The target is a DUF427 domain-containing protein from Devosia. Its site combines helix, strand and loop residues, with charged side chains set among hydrophobic ones, and the binder is an antibody Fv.

Target sequence: MQPHSKTSDFTIAPVEGRVHIVVDDAQIIDSRRALRLERPGAPARIYVPMEDIRSDLLLATDERRQTELGEVHLYTVRTATATVENAAEYVSEPAPGVETLRDHVHFLDDKARCEISPV

Starting antibody: VH: EVQLVESGAEVKKPGASVKVSCKASGYTFDEHNIHWVRQAPGQRLEWMGWIMHFPELTKYSQKFQDRVTITRDTSASTAYMELSSLRSEDTAIYYCARQVILASRRRPGSYVSVLDYWGQGTLVTVSS VL: QSALTQPASVSGSPGQSITISCTGTSSDVGDFDDVSWFQQHPGKAPKLMLYDVSERPSGVSSRFSGSKSGNTASLTISGLQAEDEADYYCSSYLRGNRFVFGGGTKLTVL

In silico complex, binder last:
């Protein structure tokens, strides 16, 4: 039985170490509770708890999408020097099999840099 | 101008609940977390928890987690703090405060979190 | 939850300078880089005096200054005035949008 999967072969595991998310050279998050989502044939994704993010830097948009991971809401990142529209996907209603992603955020690879520091 | 206006003082008996409101004006309510901090007579400030408005998420101090509920009504730009199972040691002034994020001048590229505006405080007295 | 230690009281005379210390004693405060100071007069809400260790909000007198060395932050008030008599609290941001406060320092102006 695949404890982390729904109809796709997802696996979800804690990231060992600290995860920093950087947008336009600004570090907007430092988390030690990130999750890694993997499946065959796709790059891994990093999800951080929404509560670990400096909330004033994320602005909710009206865009919601149904995805294979469930319903996501898109967020814009606003730093002192940049506004990066639709930069993050917040998992509001996870699909069956990925419930642990509830209230986590994935920053899109073309809009943010994810740095993992080993422990 | 940024203002946080709290509801009036309350007198409660042990075992009751209290719900304090915090009405915000002068800024975009949805963009800033609201924190609740209390202060018993002659005592230190004590952080209780916060609410993020979109999405609606809360975080509570471990001390209060069993008894506190923080909510909001975004259409009224109002946050609420409810404390249940009141005891005499819950007699305190309860403040709401707005969180703002500012770029750090000391550490370029970094940010700091600040409680910049506070409500006037709500005295809750718990007595038999 | 006292990850921050302050002296219970300090005193000074009008015109003097005083310094109030705030020491982080827990790994939860990290590098102690996100420190604020609040002034509280009796019966009033706390007022932000400094943030980011040393930055003054608009409207705060330049007599209030801040510094940090290691895990100790300091608030210095120069040219003491009678209205400076109040309680002073340091606070530190903790990961996950949490805050912790010091125990407070009562400043008496003699």
């Amino acid at each position: 039985m695949q404890p982390h999967s729904k109809t796709s072969d997802f696996t979800i595991a804690p990231v060992e170490g600290r995860v920093h998310i950087v947008v336009d050279d600004a570090q907007i998050i430092d988390s030690r509770r990130a999750l890694r989502l993997e499946r065959p044939g796709a790059p891994a994704r990093i999800y951080v708890p929404m509560e670990d993010i400096r909330s004033d830097l994320l602005l909710a948009t009206d865009e919601r999408r149904q995805t294979e991971l469930g319903e996501v809401h898109l967020y814009t990142v606003r730093t002192a020097t940049a506004t990066v529209e639709n930069a993050a996907e917040y998992v509001s209603e996870p699909a069956p099999g990925v419930e642990t992603l509830r209230d986590h955020v994935h920053f899109l690879d073309d809009k943010a840099r994810c740095e993992i520091s080993p422990v | 101008e940024v203002q946080l206006v709290e509801s009036g003082a309350e007198v409660k008996k042990p075992g009751a609940s209290v719900k304090v409101s915090c009405k915000a004006s002068g800024y975009t309510f949805d963009e800033h977390n609201i924190h609740w901090v209390r202060q018993a007579p002659g005592q230190r400030l004590e952080w209780m928890g916060w609410i993020m408005h979109f999405p609606e998420l809360t975080k509570y101090s471990q001390k209060f987690q069993d008894r506190v509920t923080i909510t909001r009504d975004t259409s009224a730009s109002t946050a609420y703090m409810e404390l249940s199972s009141l005891r005499s040691e819950d007699t305190a002034i309860y403040y709401c405060a707005r969180q703002v994020i500012l770029a750090s001048r000391r550490r370029p590229g970094s940010y700091v979190s600040v409680l910049d505006y506070w409500g006037q405080g709500t005295l809750v007295t718990v007595s038999s | 939850q006292s990850a921050l230690t302050q002296p219970a009281s300090v005193s000074g005379s009008p015109g003097q300078s005083i310094t109030i210390s705030c020491t982080g004693t827990s790994s939860d405060v990290g590098d102690f880089d996100d420190v604020s100071w609040f002034q509280q007069h009796p019966g009033k809400a706390p007022k932000l005096m400094l943030y980011d260790v040393s930055e003054r909000p608009s409207g705060v007198s330049s007599r209030f200054s801040g510094s940090k060395s290691g895990n100790t932050a300091s608030l210095t008030i120069s040219g003491l005035q009678a209205e400076d008599e109040a309680d002073y609290y340091c606070s530190s941001y903790l990961r996950g949008n949490r805050f912790v406060f010091g125990g407070g320092t009562k400043l008496t102006v003699l």

All structures and binding outcomes here come from computation, and none has been measured. Residues are numbered sequentially along each chain, not by an antibody scheme. Each mutant is built on, and compared with, the best design so far, called the incumbent.

## Heavy-chain M52Q

My read on heavy-chain M52Q is a large predicted loss in affinity. In the incumbent, this CDR-H2 methionine rests against target M50 and S55. Glutamine has a similar reach but ends in a polar amide, which may be a poor partner for the target's methionine. The mutant has no reliable bound structure, so that explanation is an inference.

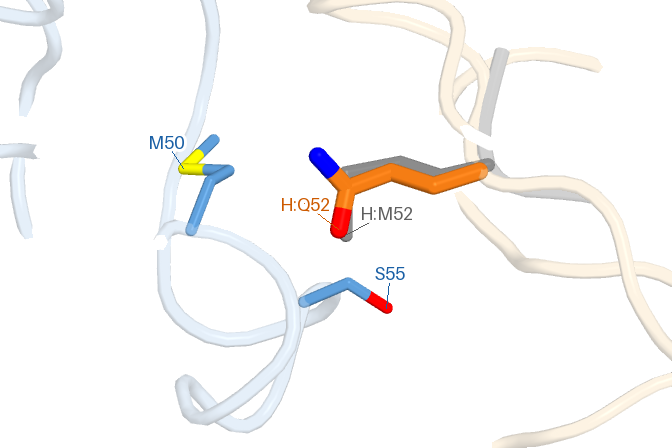
Heavy-chain M52Q overlaid on the incumbent's pose, with the old side chain in gray, the new one in orange and target M50 and S55 in blue. The close-ups each come from a single predicted structure, whose polar contacts are dashed; the description keeps to bonds found in a majority of the models.

## Heavy-chain N33H+L57N+I101W+Y111D

Heavy-chain N33H+L57N+I101W+Y111D yields a binder expected to grip the target far less firmly than the incumbent. Before the change, heavy-chain N33 hydrogen-bonds to target S55, and heavy-chain L57 touches target M50. In CDR-H3, I101 lies against target R54, D56 and L57, while heavy-chain Y111 covers target A26, R54, L57, T79 and A80.

Aspartate would give up that broad aromatic surface, and tryptophan might crowd its neighbours. The mutant cannot be placed with confidence, however, and no single mutation can be blamed.

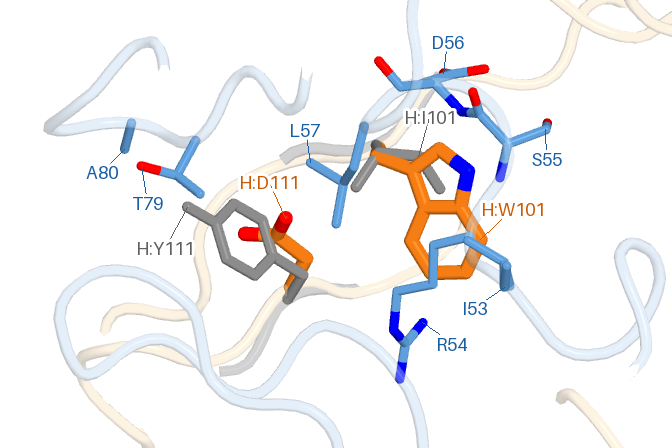
Heavy-chain Y111D and I101W overlaid on the incumbent's pose, near target R54, D56, L57, T79 and A80.

## Heavy-chain E31D+N33L+P55V+Q99R

Heavy-chain E31D+N33L+P55V+Q99R is predicted to be a much worse binder. In the incumbent, heavy-chain E31 forms a salt bridge with target R78, heavy-chain P55 nestles among target M50, Y75 and Y90, and heavy-chain Q99 only grazes target D56.

Aspartate shortens the acid's reach, valine removes the proline ring, and leucine cannot reproduce the asparagine's hydrogen bond to target S55. Any of these could matter, and the mutant's position is too uncertain to tell.

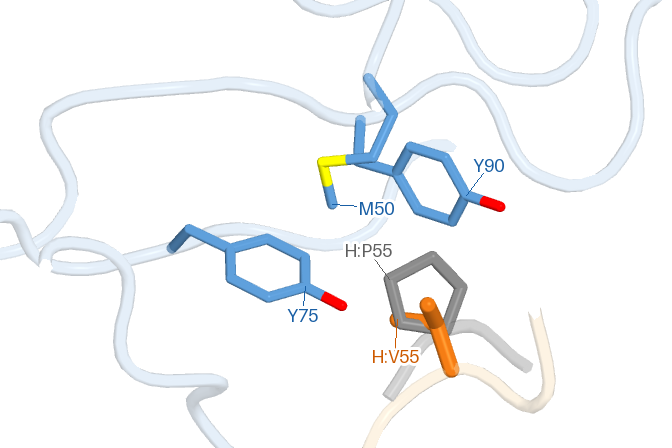
Heavy-chain P55V beside target M50, Y75 and Y90.

## Heavy-chain M52I+V100R+G109T+S113V

Modelled binding after heavy-chain M52I+V100R+G109T+S113V is sharply reduced. In the incumbent's CDR-H3, V100 brushes target D56, G109 pairs backbone to backbone with target Q27, and S113 hydrogen-bonds to target R54.

Valine lacks the serine's hydroxyl, and branched side chains may fit poorly at heavy-chain positions 52 and 109. No dependable complex emerges, and these effects cannot be separated.

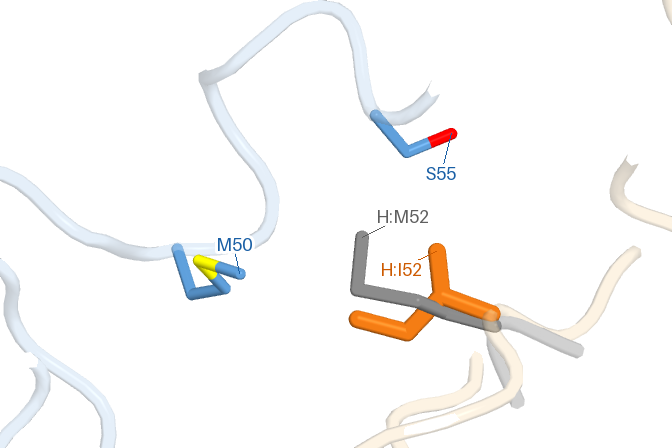
Heavy-chain M52I overlaid on the incumbent's pose, beside target M50 and S55.

## Heavy-chain I101R

I read heavy-chain I101R as a steep drop in predicted affinity. The isoleucine sits against target R54, D56 and L57, and its backbone hydrogen-bonds to that aspartate. Arginine might look like a partner for target D56, but it also brings a long, positive side chain close to target R54. Crowding or repulsion is plausible, though there is no trustworthy structure to show either.

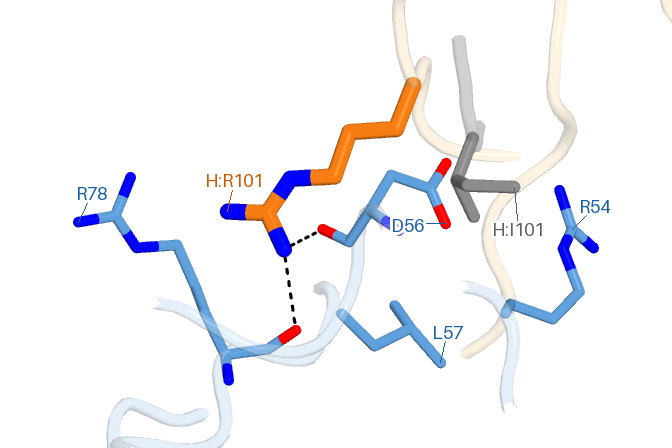
Heavy-chain I101R with target R54, D56, L57 and R78.

## Heavy-chain L57N

Heavy-chain L57N gives an antibody predicted to hold the target less firmly. This CDR-H2 leucine joins heavy-chain M52 and P55 around target M50. The mutant's placement is uncertain, but a smaller, polar asparagine probably weakens that hydrophobic cluster. The penalty is milder than for the earlier combination containing L57N, suggesting that the other mutations there added to the damage.

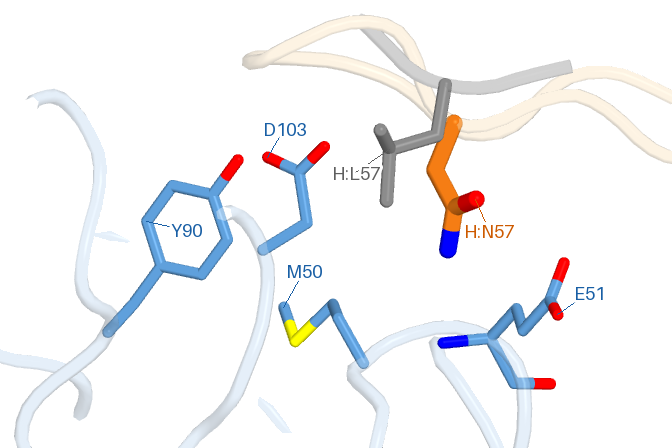
Heavy-chain L57N overlaid on the incumbent's pose, with target M50, E51, Y90 and D103.

## Light-chain N97K

Light-chain N97K makes a far poorer binder in the prediction. The CDR-L3 asparagine hydrogen-bonds to the backbone of target E51 and I53. Backbone groups have little freedom to move toward a new partner, so the longer lysine probably cannot reproduce this geometry. How the mutant would sit on the target is unresolved.

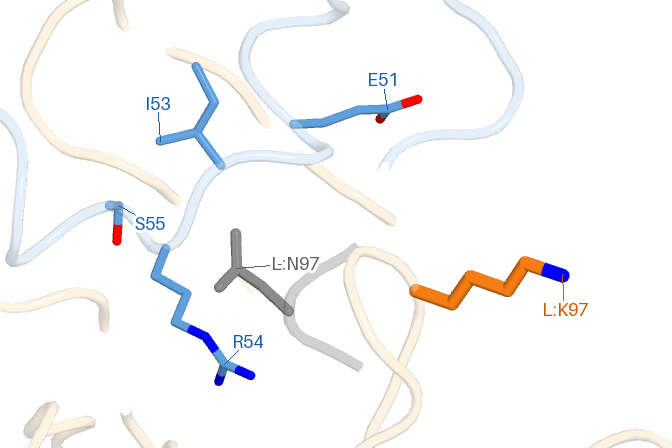
Light-chain N97K overlaid on the incumbent's pose, with target E51, I53, R54 and S55.

## Heavy-chain E31Y

After heavy-chain E31Y, computed binding falls a long way. The CDR-H1 glutamate leans on target L59 while pairing with target R78. Tyrosine could offer packing but no negative charge, so the salt bridge is the likely loss, although no convincing bound arrangement confirms it.

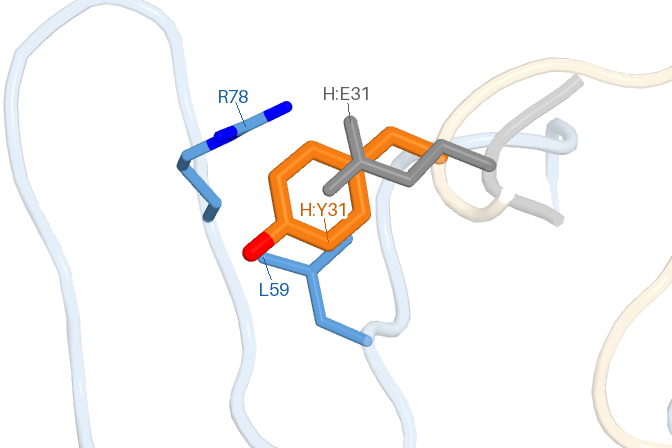
Heavy-chain E31Y beside target L59 and R78.

## Heavy-chain Y111D+S113Y, light-chain D34Q+N97H

My read on heavy-chain Y111D+S113Y with light-chain D34Q+N97H is a major loss of predicted affinity. In the incumbent, heavy-chain Y111 and S113 and light-chain D34 all engage target R54, and light-chain N97 holds the backbone beside it.

The mutations remove an aromatic ring, enlarge a small hydrogen-bonding residue and neutralize a salt-bridge partner. The mutant has no clear placement, and each mutation's share is unknown. The starting design remains the incumbent.

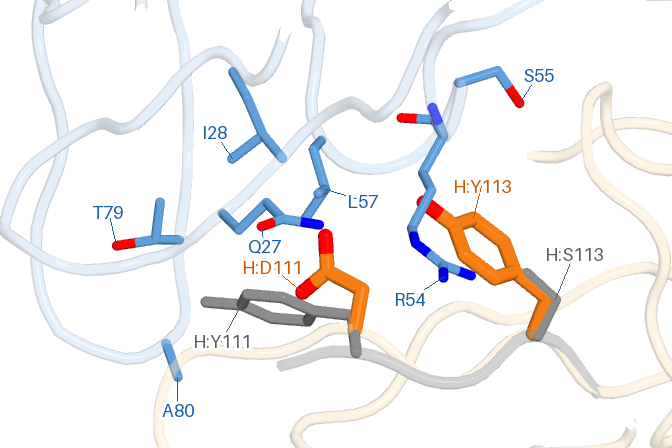
Heavy-chain Y111D and S113Y overlaid on the incumbent's pose, near target Q27, I28, R54, L57, T79 and A80.

## Light-chain D34E

Light-chain D34E is predicted to be a much better binder, and it becomes the incumbent. This CDR-L1 position keeps its salt bridge with target R54, and the backbone of heavy-chain N33 gains a hydrogen bond to target S55. Glutamate's extra methylene may let the same charge meet the arginine at a better distance or angle, though the contacts alone do not explain so large a gain.

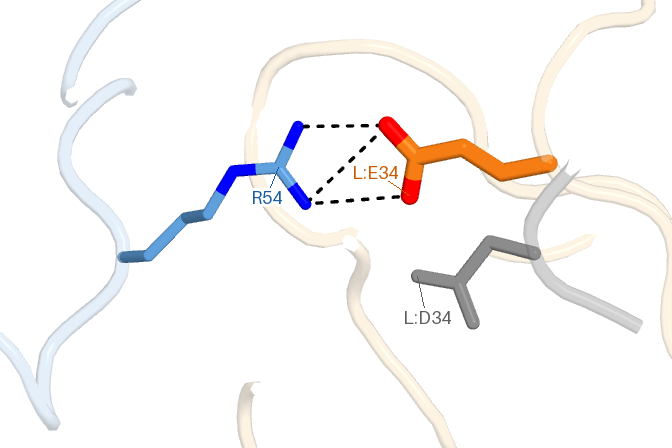
Light-chain D34E beside target R54.

## Heavy-chain I101V

Heavy-chain I101V yields a binder expected to grip more firmly, and it is carried forward with light-chain D34E. Valine preserves the packing against target R54, D56 and L57 and the backbone hydrogen bond to target D56. The recently gained backbone bond from heavy-chain N33 disappears.

No new contact accounts for the improvement. A snug space favoring a compact hydrophobic residue would fit both this result and the losses in mutants carrying arginine or tryptophan here.

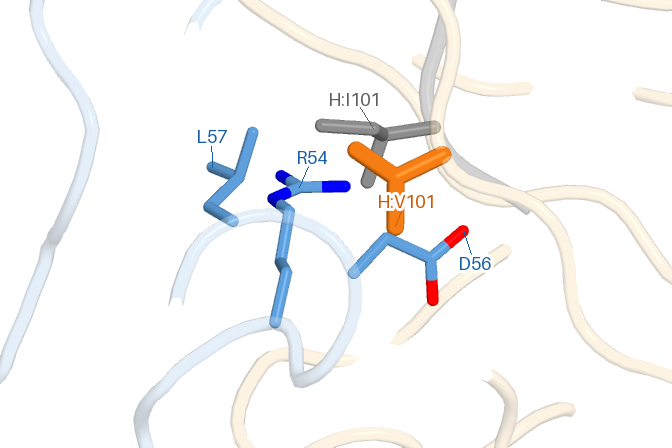
Heavy-chain I101V with target R54, D56 and L57.

## Heavy-chain S110T

Predicted binding after heavy-chain S110T is essentially unchanged, so the incumbent keeps its serine. Either CDR-H3 residue makes only glancing contact with target Q27, which probably leaves the added methyl group little to do.

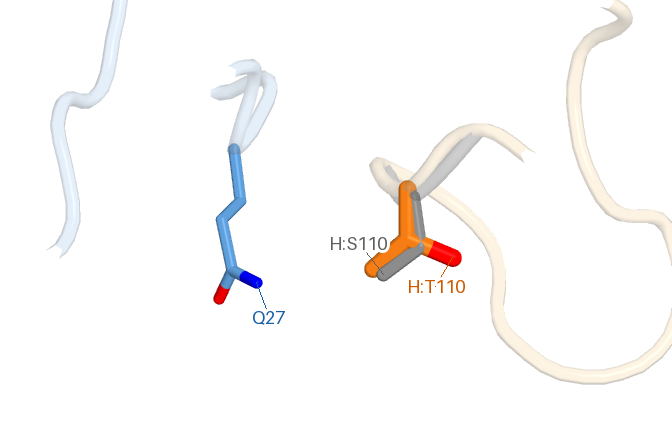
Heavy-chain S110T beside target Q27.

## Heavy-chain H32K+G109A, light-chain Y93F+R95E

I read heavy-chain H32K+G109A with light-chain Y93F+R95E as a gain in predicted affinity, and all four mutations enter the incumbent. Heavy-chain K32 replaces the histidine's hydrogen bond to target D56 with a salt bridge. Heavy-chain A109 keeps the backbone pairing with target Q27 and adds contact with target A26. Light-chain F93 lies against target R54 as the tyrosine did.

Light-chain R95 held a positive charge near target R32. Glutamate instead hydrogen-bonds to that residue's backbone and forms a salt bridge with target R33, though it approaches the acidic target D52. Elsewhere, the backbone of heavy-chain E31 gains hydrogen bonds to target S55 and D56, while its charge comes close to the latter's. Better charge matching overall may explain the gain, but no mutation is tested alone.

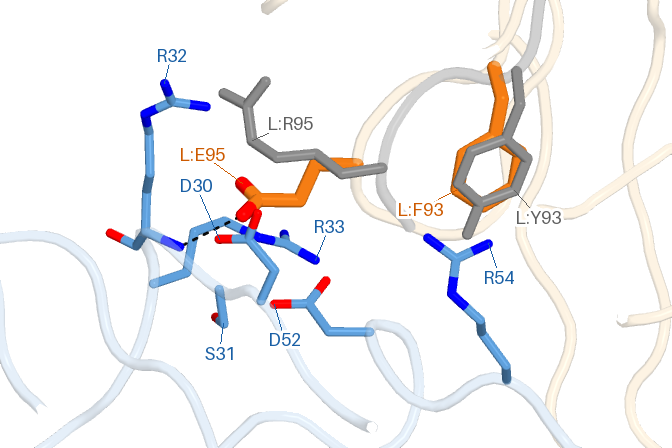
Light-chain R95E and Y93F with target D30, S31, R32, R33, D52 and R54.

## Light-chain D31P

Light-chain D31P gives an antibody modelled to hold on about as firmly as the incumbent, and it is not kept. The CDR-L1 aspartate forms salt bridges with target R18 and R32 but lies near target D30. Proline makes no consistent contact. Meanwhile, the backbone of light-chain D28 gains a hydrogen bond to target R32, and light-chain E95 loses its packing against target D52. The new bond and relief from repulsion may offset the lost attractions.

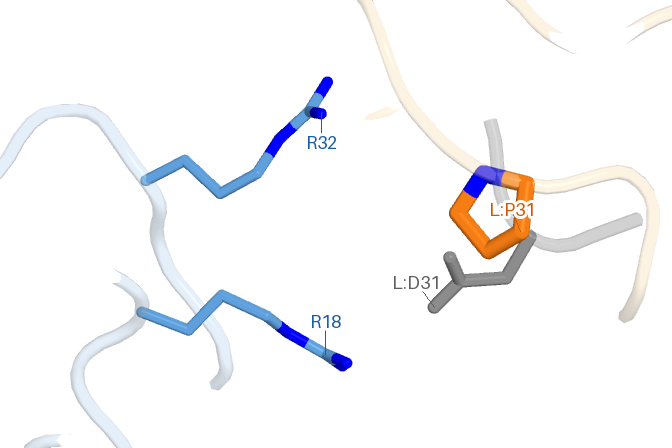
Light-chain D31P beside target R18 and R32.

## The resulting design and what the target favors

The best design carries heavy-chain H32K+I101V+G109A and light-chain D34E+Y93F+R95E. It has a confidently modelled interface and is predicted to bind far better than the starting antibody.

Final antibody: VH: EVQLVESGAEVKKPGASVKVSCKASGYTFDEKNIHWVRQAPGQRLEWMGWIMHFPELTKYSQKFQDRVTITRDTSASTAYMELSSLRSEDTAIYYCARQVVLASRRRPASYVSVLDYWGQGTLVTVSS VL: QSALTQPASVSGSPGQSITISCTGTSSDVGDFDEVSWFQQHPGKAPKLMLYDVSERPSGVSSRFSGSKSGNTASLTISGLQAEDEADYYCSSFLEGNRFVFGGGTKLTVL

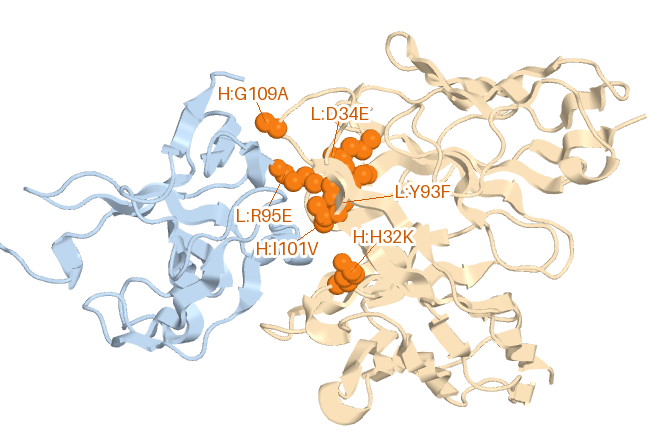
The final complex, with the target in pale blue, the antibody in pale orange and side chains that differ from the start as orange spheres.

The predictions favor surrounding target R54 with a glutamate at light-chain 34, an aromatic ring at light-chain 93, a compact valine at heavy-chain 101 and a small hydroxyl side chain at heavy-chain 113. They favor hydrophobic cover for target M50 from heavy-chain M52, P55 and L57, and the best design retains heavy-chain Y111 against target I28, L57 and T79.

Among polar contacts, they support an acid at heavy-chain 31 for target R78 and an asparagine at light-chain 97 for the target backbone. Heavy-chain K32 facing target D56, heavy-chain A109 beside target A26 and light-chain E95 facing target R33 are supported only as part of a group.

The changes to avoid are polar replacements around target M50, a long charged residue at heavy-chain 101, and loss of heavy-chain E31 or light-chain N97. The clearest predicted gains keep a contact's chemistry and adjust its side chain by a single carbon.